Designing a nanobody against a MoaD/ThiS family protein

The target is a MoaD/ThiS family protein from an Anaerolineae bacterium.

Target sequence: MNPFHPFPQSVDSALLQVGVRMANAMHVRVRIFATLLRHVPDLRPGTFLDMDLPQGATILDLIQRLQLPVEEVKVAFVNGRSRPFDWPLQEGDEVGLFPAIAGG

Starting nanobody, numbered sequentially rather than by an antibody scheme: QVQLVESGGGLVQAGDSLRLACAASGITSSIYAMGWFRQAPGKEREYIARISIDVGATYYADSVKGRYTISRDNAKNTAYLQMNSLKPEDTANYYCAAALFIRSEGVEESFRYWGQGTQVTVSS

Computed backbone of the complex, before any changes:
């Protein structure tokens, strides 16, 4: 906590100055690759999305919140390492989601 | 395929409070965040508040922090902006907006759907 904002002397509760919900949310950044981008038409390749998720959310929860078809996501990376979809995410994680490259 | 309708604007006096509402319809399950922008005559549009739908995480511009509160009622697909201690400088057309995703760069540009606006006029 870095109180850049002055706490007013006339306010009895300094806790009302906090505008961030810290107890029940975590923030992650997500990149979506290759053919998965067709499900997010406004997203340019290589762009991170900011996602606030409930504490304890997994990679699977993230995929579902992004409304990606789970069967199309083959690999998920968290901070550069491949992880299973039941992997719990943590504050500040960077997630990459990749499809299979299928020839048909 | 999301429509947004603002309501609650009007003429008030300095120091008054006002509550704006933004009702979303259409494919609302795709909405990740709702936000409020304002534009005073002759000025650029200002991004003033946002709430994430799932967890209720909020953002406020410094110009309104401490005076405005954004909230949502997910059962009604509605976001609210409670505006307290209004000043003549708050006079603007207020726009509700919705985003399906928030990009880390270009947060304001992430808002894809827009209402038509509701006028708030604060007289001294």
């Amino acid at each position: 906590m870095n109180p850049f904002h002055p706490f007013p002397q006339s306010v009895d509760s300094a806790l009302l100055q906090v505008g961030v919900r810290m107890a029940n949310a975590m923030h992650v950044r997500v990149r979506i690759f290759a053919t998965l981008l067709r499900h997010v038409p406004d997203l340019r390749p290589g762009t991170f999305l900011d996602m606030d998720l409930p504490q304890g959310a997994t990679i699977l929860d993230l995929i579902q919140r992004l409304q990606l078809p789970v069967e199309e996501v083959k690999v998920a990376f968290v901070n550069g390492r491949s992880r299973p979809f039941d992997w719990p995410l943590q504050e500040g994680d960077e997630v990459g989601l990749f499809p299979a490259i299928a020839g048909g | 395929q999301v429509q947004l309708v603002e309501s609650g604007g009007g003429l008030v006096q300095a120091g008054d409070s006002l509550r704006l509402a933004c009702a979303a319809s259409g494919i609302t399950s795709s909405i990740y965040a709702m936000g409020w922008f304002r534009q005073a005559p002759g000025k650029e549009r200002e991004y003033i508040a946002r709430i994430s739908i799932d967890v209720g995480a909020t953002y406020y511009a410094d110009s309104v922090k401490g005076r405005y509160t954004i909230s949502r009622d997910n059962a009604k697909n509605t976001a609210y902006l409670q505006m307290n201690s209004l000043k003549p400088e708050d006079t603007a057309n207020y726009y509700c907006a919705a985003a399906l995703f928030i990009r880390s760069e270009g947060v304001e540009e992430s808002f894809r759907y827009w209402g038509q606006g509701t006028q708030v006029t604060v007289s001294s």

Every structure and outcome here is a computed prediction, and no affinity has been measured.

1. R112K changes a CDR3 residue of the binder that rests against Asp42, in a target loop, and forms a salt bridge with it. What the replacement does, basically, is leave predicted binding as it was. The binder settles a little differently, but Lys112 keeps both the contact and the salt bridge. Either long, positively charged side chain seems able to serve this acidic residue. The starting design remains the parent sequence.

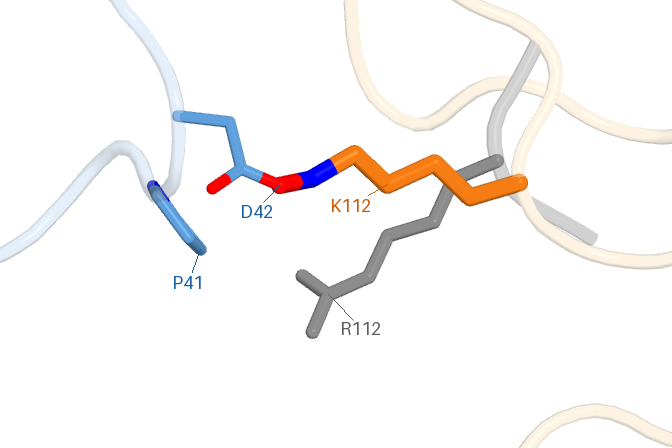
R112K beside the target's Pro41 and Asp42, with the old side chain in gray, the new one in orange and target residues in blue. Only one of the repeated predictions is pictured each time, with dashes for its possible hydrogen bonds; the discussion ignores those that don't recur across predictions.

2. R112L puts a nonpolar side chain in place of the same arginine, the partner of the target's Asp42. Taken alone, this variant is predicted to bind less tightly than the parent sequence, and it is set aside. The binder moves, and Leu112 only grazes Asp42. Since lysine is tolerated and leucine is not, the likely cost is the lost charge pairing.

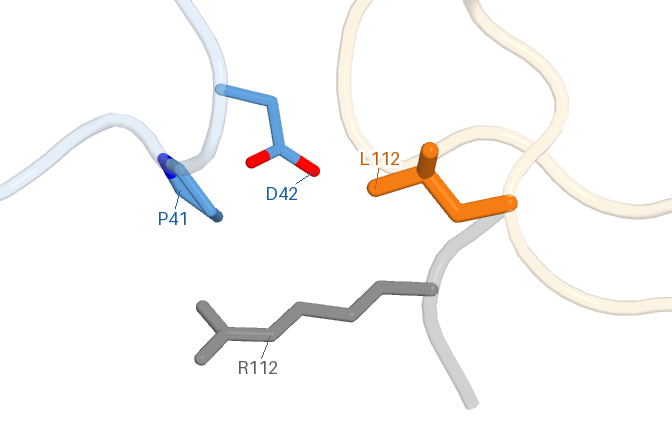
R112L with the target's Pro41 and Asp42.

3. V55I adds a carbon to the binder's Val55, a CDR2 residue nestled against the target's strand residues Ala25, Asp52, Leu53 and Pro54. The variant is predicted to leave the binder less able to bind, so valine stays. Ile55 keeps the other partners but loses Ala25. In the altered pose, the binder's Phe101 picks up the target's Pro41, while its Ile31 loses a backbone hydrogen bond to the target's Arg65. Valine probably fits closely enough that a longer side chain displaces the binder.

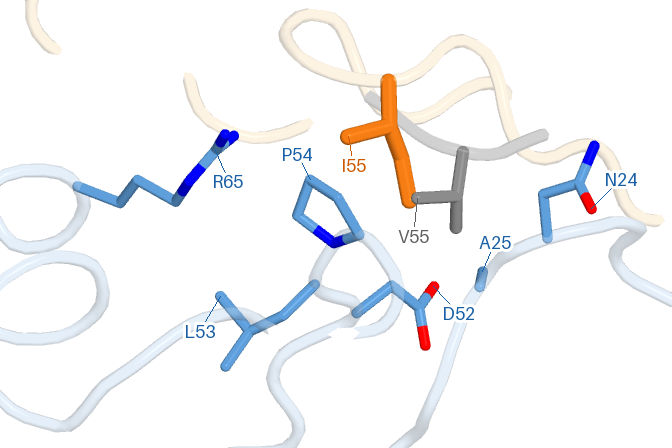
V55I among the target's Ala25, Asp52, Leu53, Pro54 and Arg65.

4. G56P+T58H changes two CDR2 residues of the binder: Gly56, which has no lasting contact with the target, and Thr58, which brushes the target's Gly19. What the pair does is sharply reduce predicted binding, and neither replacement is kept. The model cannot place this variant reliably, so there are no new contacts to read. Proline forbids many backbone shapes open to glycine and may distort the loop that carries Val55, but the bulkier histidine could also be responsible.

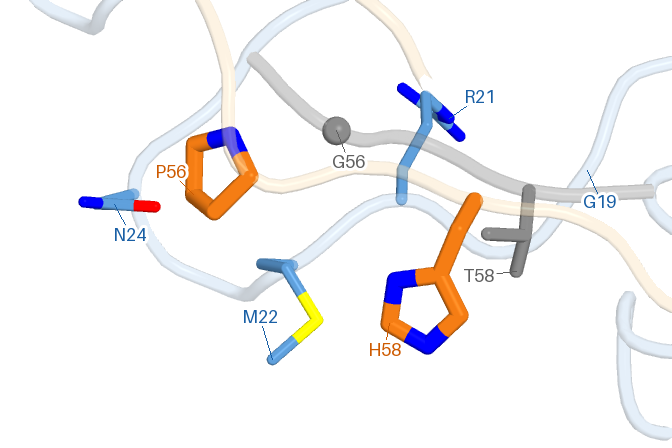
G56P+T58H near the target's Gly19, Arg21, Met22 and Asn24.

5. A57V enlarges the binder's Ala57, a CDR2 residue lying against the target's Asp52. Taken alone, this variant may well bind more tightly than the parent sequence, according to the prediction. Val57 touches the same aspartate and gains no new partner. Its extra methyl groups may fill the space beside Asp52 more completely, although the contacts alone do not establish this. A57V becomes part of the parent sequence.

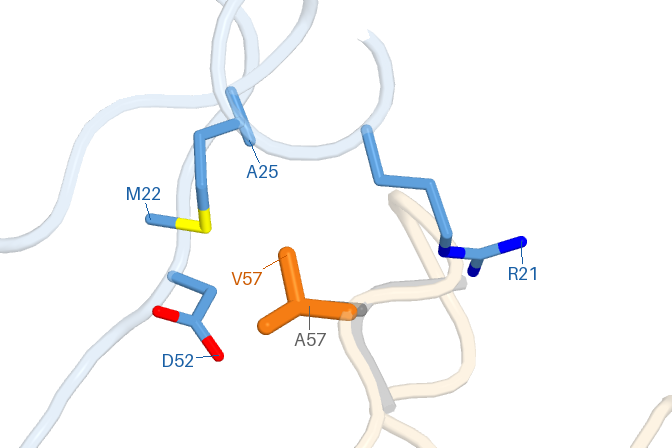
A57V with the target's Arg21, Met22, Ala25 and Asp52.

6. Y32F+V57I removes the hydroxyl from the binder's Tyr32 in CDR1 and lengthens its Val57. Tyr32 lies against the target's Met51 and hydrogen-bonds to the backbone of Asp52, the residue that Val57 also touches. The variant is expected to leave the binder far less able to bind, and it is dropped. Phe32 contacts Met51 and Asp52 but cannot make the hydrogen bond, and Ile57 extends to the target's Met22 and Ala25. As the binder repositions, its Ser52 and Ile102 gain contact with the target's Asp52 and Asp50, respectively. The added packing evidently does not compensate for what may be a lost polar anchor, crowding at position 57, or both.

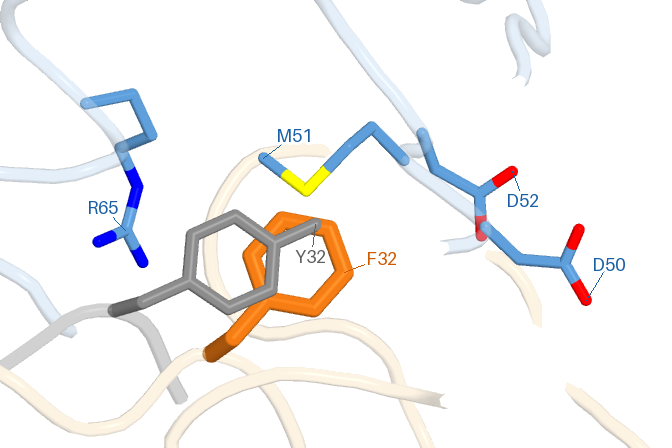
Y32F with the target's Asp50, Met51, Asp52 and Arg65.

7. V55F places an aromatic ring where the binder's valine meets the target's Ala25, Asp52, Leu53 and Pro54. The modelled effect is a large reduction in binding, and the parent sequence is unchanged. Phe55 keeps those partners and adds Asn24, but its neighbours suffer: the binder's Asp54 no longer lies snugly against the target's Arg65, and Val57 comes away from the target's Asp52. As with isoleucine, the side chain seems too large, gaining room at the expense of other contacts.

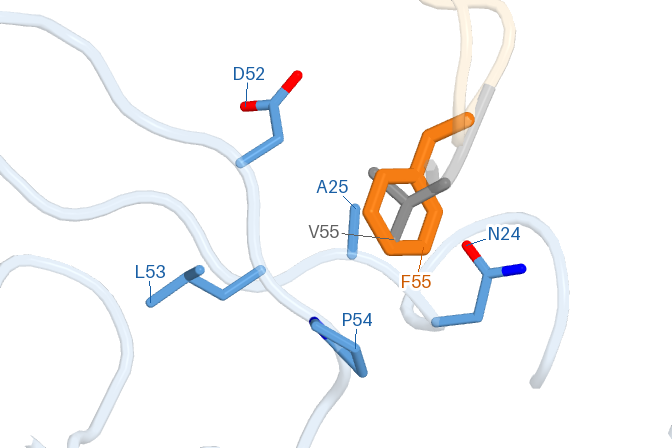
V55F against the target's Asn24, Ala25, Asp52, Leu53 and Pro54.

8. S52T adds a methyl group to the binder's Ser52, a CDR2 residue in only faint contact with the target's Asp52. Taken alone, the variant is predicted to bind about as tightly as the parent sequence. Thr52 sits more firmly against the aspartate, so there appears to be room for the methyl group but little to gain from it. Serine is retained.

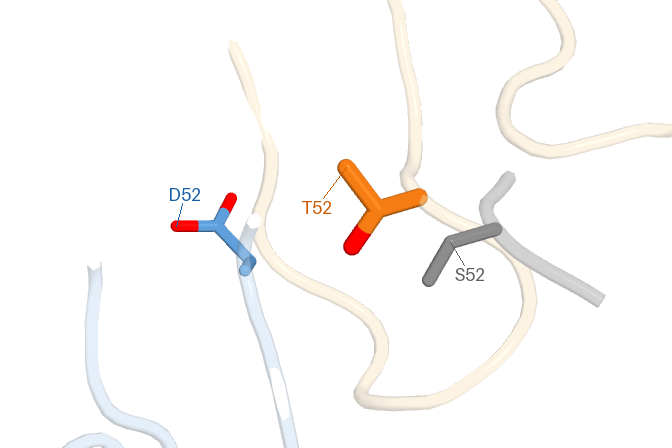
S52T beside the target's Asp52.

9. R103I+R112K changes two arginines in the binder's CDR3. Arg103 lies along the target's loop residues Leu43 and Thr47, while Arg112, in this parent sequence, only skims the target's Pro41 and Asp42. The variant is predicted to leave the binder better able to bind. Ile103 rests on Leu43, Lys112 stays in marginal contact with Asp42, and the binder's Ile102 gains packing against the target's Asp50. Isoleucine is a natural partner for leucine, and it removes a positive charge that sat near the target's Arg44 in the starting design. The earlier neutral result for R112K points toward position 103, but R103I is not tested alone. Both replacements are carried forward.

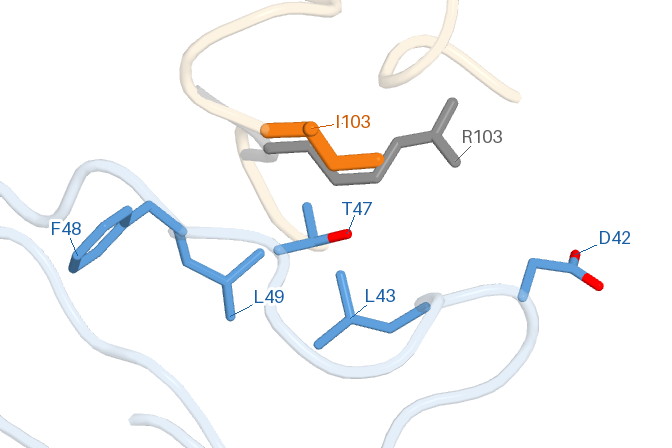
R103I with the target's Asp42, Leu43, Thr47, Phe48 and Leu49.

10. S30R gives a long, charged side chain to the binder's Ser30, a CDR1 residue that just reaches the target's Gln67. What it does, basically, is leave computed binding where it was. Arg30 lies against Gln67, but the binder moves and its Ile31 loses the backbone hydrogen bond to Arg65 in the target's helix. The gain and the loss may cancel, and the replacement is not adopted.

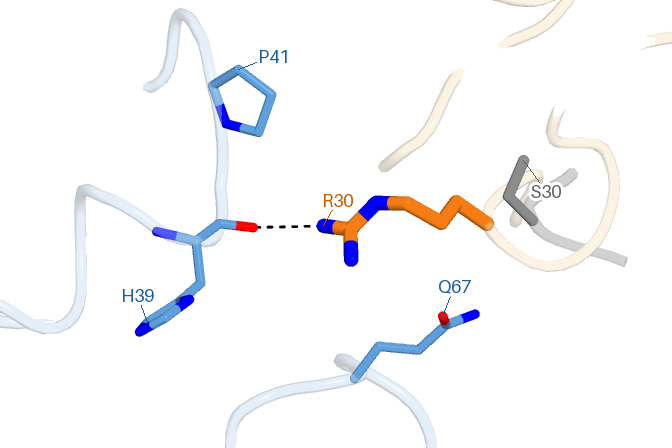
S30R near the target's His39, Pro41 and Gln67.

11. I103V+S104R changes adjacent CDR3 residues of the binder. Ile103 touches the target's Leu43. Ser104 lies against the target's Phe48, pairs with it backbone to backbone, and makes further hydrogen bonds to that backbone and to Asp50. This variant is expected to bind far less tightly than the parent sequence and is discarded. In the changed pose, Val103 only brushes Leu43, Thr47, Phe48 and Leu49. Arg104 keeps the backbone pairing and forms a salt bridge with Asp50, but it also presses against the target's Arg29. Charge repulsion and looser packing at position 103 are both plausible causes, and this variant cannot separate them.

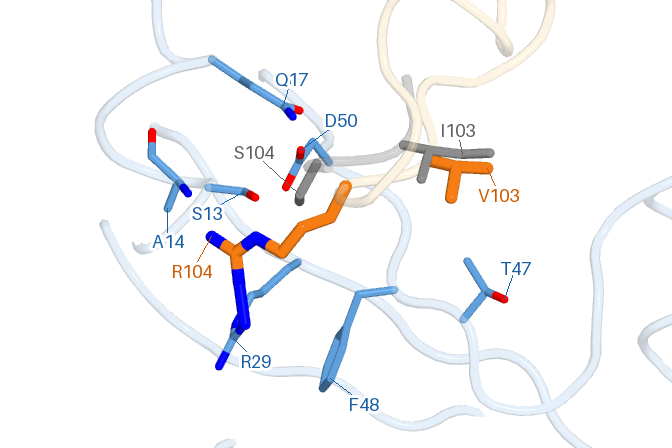
I103V+S104R, with the old binder laid onto the new pose, near the target's Arg29, Thr47, Phe48 and Asp50.

12. D54W replaces the binder's Asp54, a CDR2 residue that lies against the target's Arg65 and forms a salt bridge with it. The variant is predicted to leave the binder just as able to bind. With some movement of the binder, Trp54 spreads across the target's Leu53, Pro54 and Arg65. A broad ring against nonpolar groups and an arginine side chain can apparently stand in for the salt bridge. With no clear gain, aspartate stays.

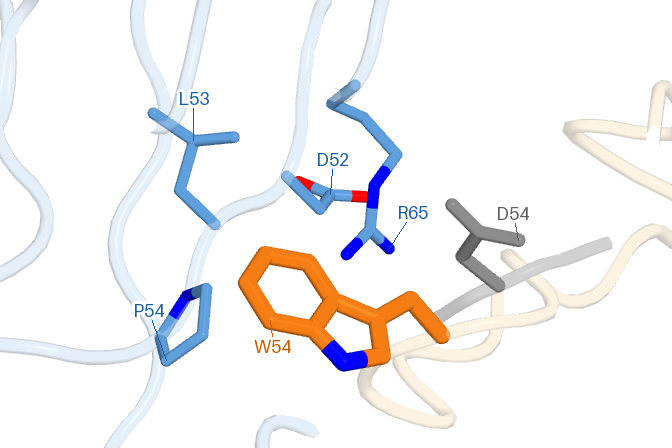
D54W with the target's Asp52, Leu53, Pro54 and Arg65.

13. S52A removes the hydroxyl from the binder's Ser52, which in the current parent sequence touches the target's Asp52 and hydrogen-bonds to it. The replacement leaves predicted binding essentially as it was. Ala52 loses the hydrogen bond and hardly reaches the aspartate. Serine, threonine and alanine all fare alike here, which suggests that this bond contributes little. The parent sequence keeps its serine.

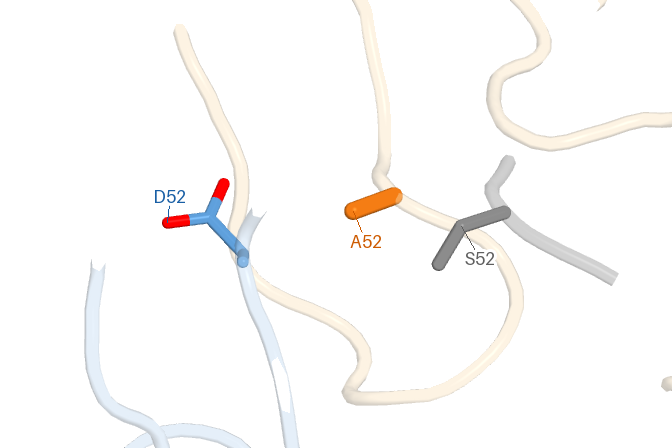
S52A beside the target's Asp52.

14. Y59H+I102L changes the binder's Tyr59 in CDR2, which hydrogen-bonds to the target's Asp52, and its Ile102 in CDR3, which lies against the target's Asp50 and pairs with it backbone to backbone. The variant is predicted to bind far less tightly than the parent sequence, and neither change is kept. The binder sits differently, with His59 making no persistent contact and Leu102 keeping only the backbone bond. Histidine may be too short to reach Asp52, and leucine, which branches farther from the backbone, may fit the strand less well. The loss cannot be assigned to either alone.

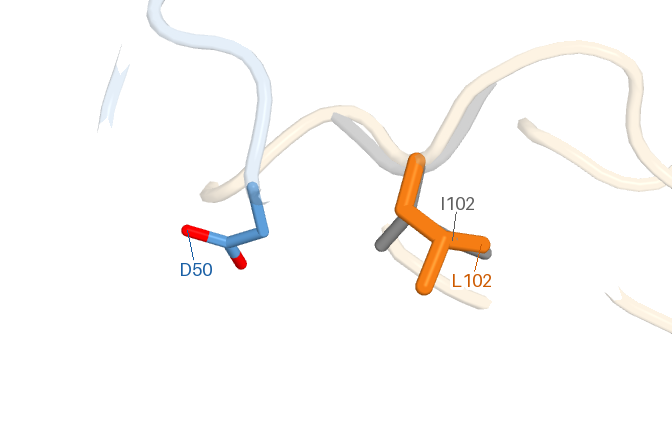
I102L beside the target's Asp50.

15. I103T puts a smaller, polar side chain in place of the binder's Ile103, which rests on the target's Leu43. The variant is expected to leave the binder much less able to bind, so isoleucine stays. Thr103 touches the target's Thr47 instead of Leu43, and the binder's Ser104 loses its hydrogen bond to the target's Asp50. The binder's Glu105 gains contact with the target's Thr47 and a salt bridge with Arg44, without rescuing the result. Position 103 probably needs enough hydrocarbon reach to cover Leu43, which isoleucine and the stem of arginine provide and which threonine and valine seem to lack.

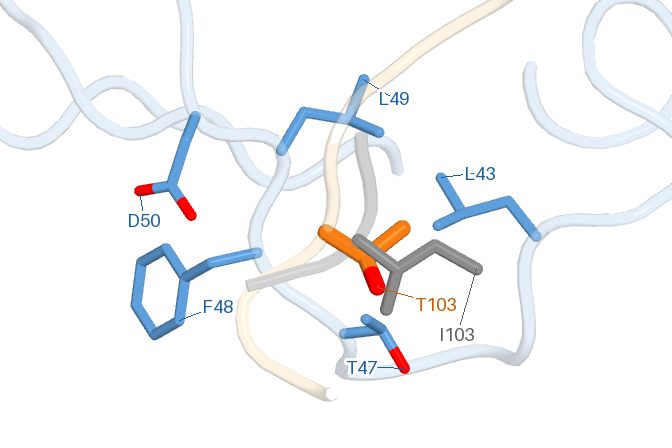
I103T with the target's Leu43, Thr47, Phe48, Leu49 and Asp50.

16. F101E exchanges the binder's Phe101, a CDR3 ring lying against the target's Val40 and Leu49, for an acidic residue. What this does is severely reduce predicted binding, and the variant is dropped. No trustworthy arrangement of the complex emerges. The likely reason is that glutamate both removes the ring's hydrophobic packing and brings a charge to a nonpolar patch that offers it no partner.

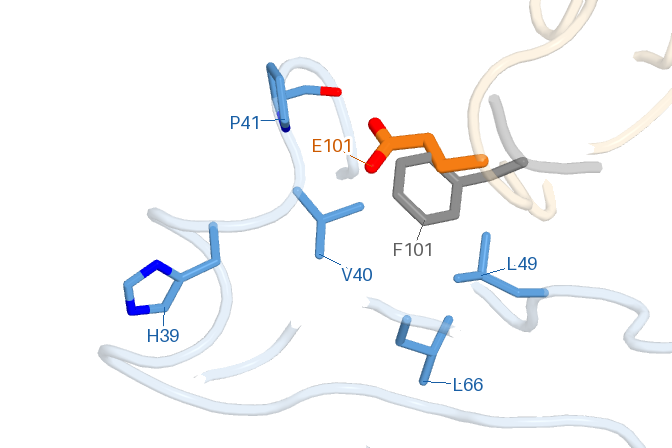
F101E, with the variant laid onto the earlier design's pose, near the target's Val40, Leu49 and Leu66.

17. S104Y enlarges the binder's Ser104, which touches the target's Phe48 and hydrogen-bonds to its backbone and to Asp50. Taken alone, the variant may well bind as tightly as the parent sequence, by the model's estimate. Tyr104 keeps the backbone pairing with Phe48 and trades the serine's other hydrogen bonds for packing against the target's Arg29, Phe48 and Asp50. Bulk is thus tolerated here, which suggests that the trouble with I103V+S104R lies in the charge or the valine rather than in size at position 104. Serine is kept.

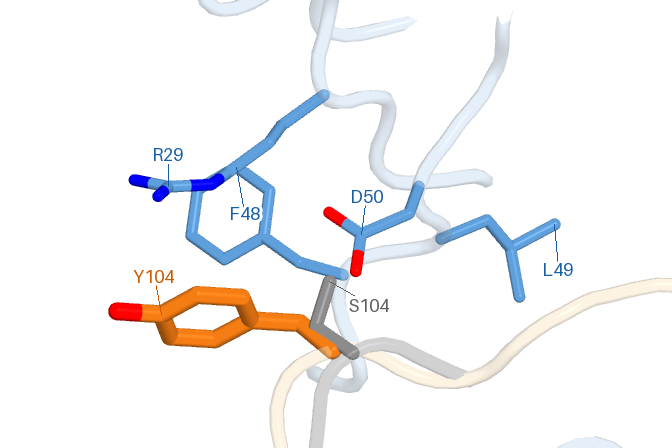
S104Y with the target's Arg29, Phe48, Leu49 and Asp50.

18. V55F returns, now in the parent sequence that carries R103I+R112K, where the binder's Val55 still meets the target's Ala25, Asp52, Leu53 and Pro54. The variant is predicted to leave the binder far less able to bind, and valine is again retained. Phe55 touches the same residues, but the binder is displaced and its Ile31 loses the backbone hydrogen bond to the target's Arg65. Every enlargement tried here costs a contact elsewhere, consistent with a site that has little spare room.

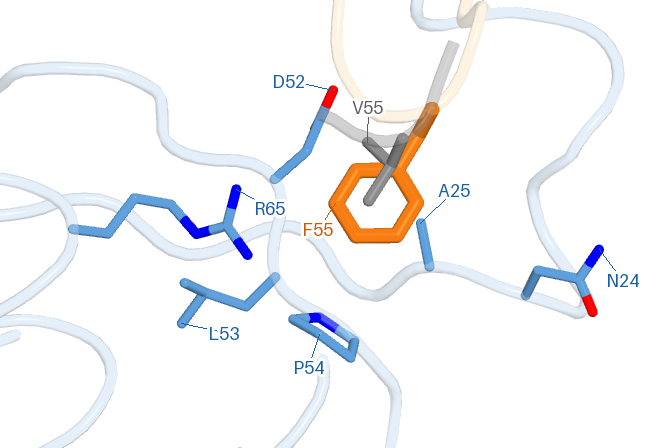
V55F among the target's Ala25, Asp52, Leu53, Pro54 and Arg65.

19. T58A trims the binder's Thr58, a CDR2 residue with no consistent target contact in this parent sequence. What the replacement does is boost predicted binding, and it is adopted. Ala58 makes no consistent contact either, although the binder adjusts its position. The contacts do not explain the gain; one possibility is that a smaller side chain lets the neighbouring Val57 and Tyr59 seat more comfortably.

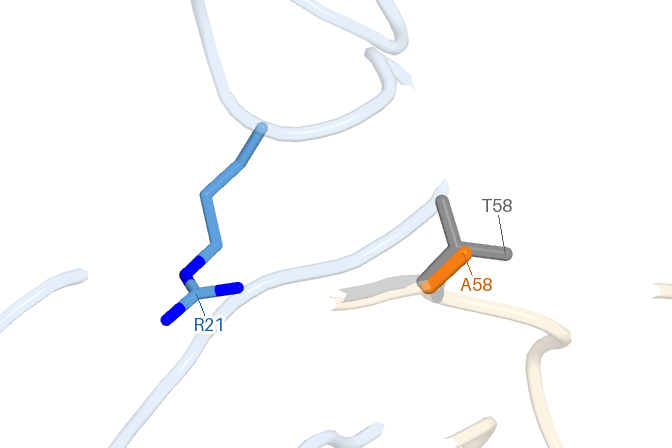
T58A near the target's Arg21.

The best design is A57V+T58A+R103I+R112K. It is predicted to bind far better than the starting nanobody, and its interface is modelled with confidence.

Final sequence: QVQLVESGGGLVQAGDSLRLACAASGITSSIYAMGWFRQAPGKEREYIARISIDVGVAYYADSVKGRYTISRDNAKNTAYLQMNSLKPEDTANYYCAAALFIISEGVEESFKYWGQGTQVTVSS

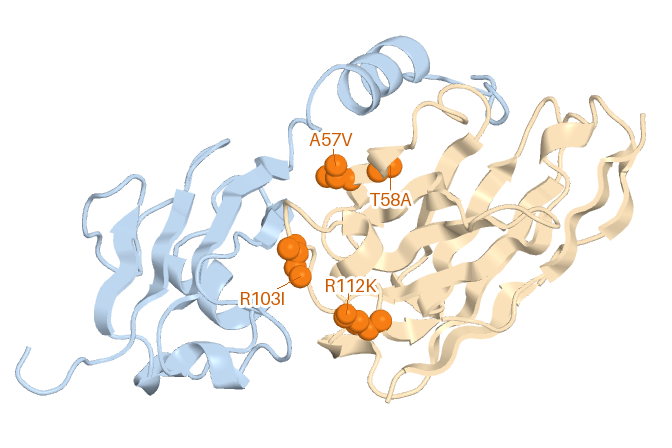
The whole final complex, with the target in pale blue, the binder in pale orange and the side chains that differ from the start as orange spheres.

The predictions favor a binder that follows the target from Phe48 to Pro54 and covers the nonpolar residues alongside. In CDR3, they favor an aromatic ring at position 101 against the target's Val40, Leu49 and Leu66, and isoleucine at 103 against Leu43 and Thr47. The binder's Ile102 and Ser104 pair their backbones with the target's Asp50 and Phe48, and tyrosine serves as well as serine at 104. Lysine or arginine suits position 112 when it reaches the target's Asp42, though that contact is not a steady part of the final interface.

In CDR1 and CDR2, the predictions favor valine at 55 against the target's Ala25, Leu53 and Pro54, valine at 57 against Asp52, and alanine at 58. The binder's Tyr32 bonds to the target's Asp52 backbone, and its Tyr59 bonds to Asp52 and Arg21. Both tyrosines are worth preserving, though neither is tested alone. The target's Arg65 bonds to the binder's Ile31 backbone and accepts either aspartate or tryptophan at 54, while positions 30 and 52 tolerate the changes tried.

The clearest things to avoid are a larger side chain at 55, an acidic one at 101 and a small polar one at 103. Proline at 56 and a positive charge at 104, next to the target's Arg29, are suspect only on the evidence of paired replacements. Across this surface, the predictions favor side chains that fit without disturbing their neighbours over those that simply touch more of the target.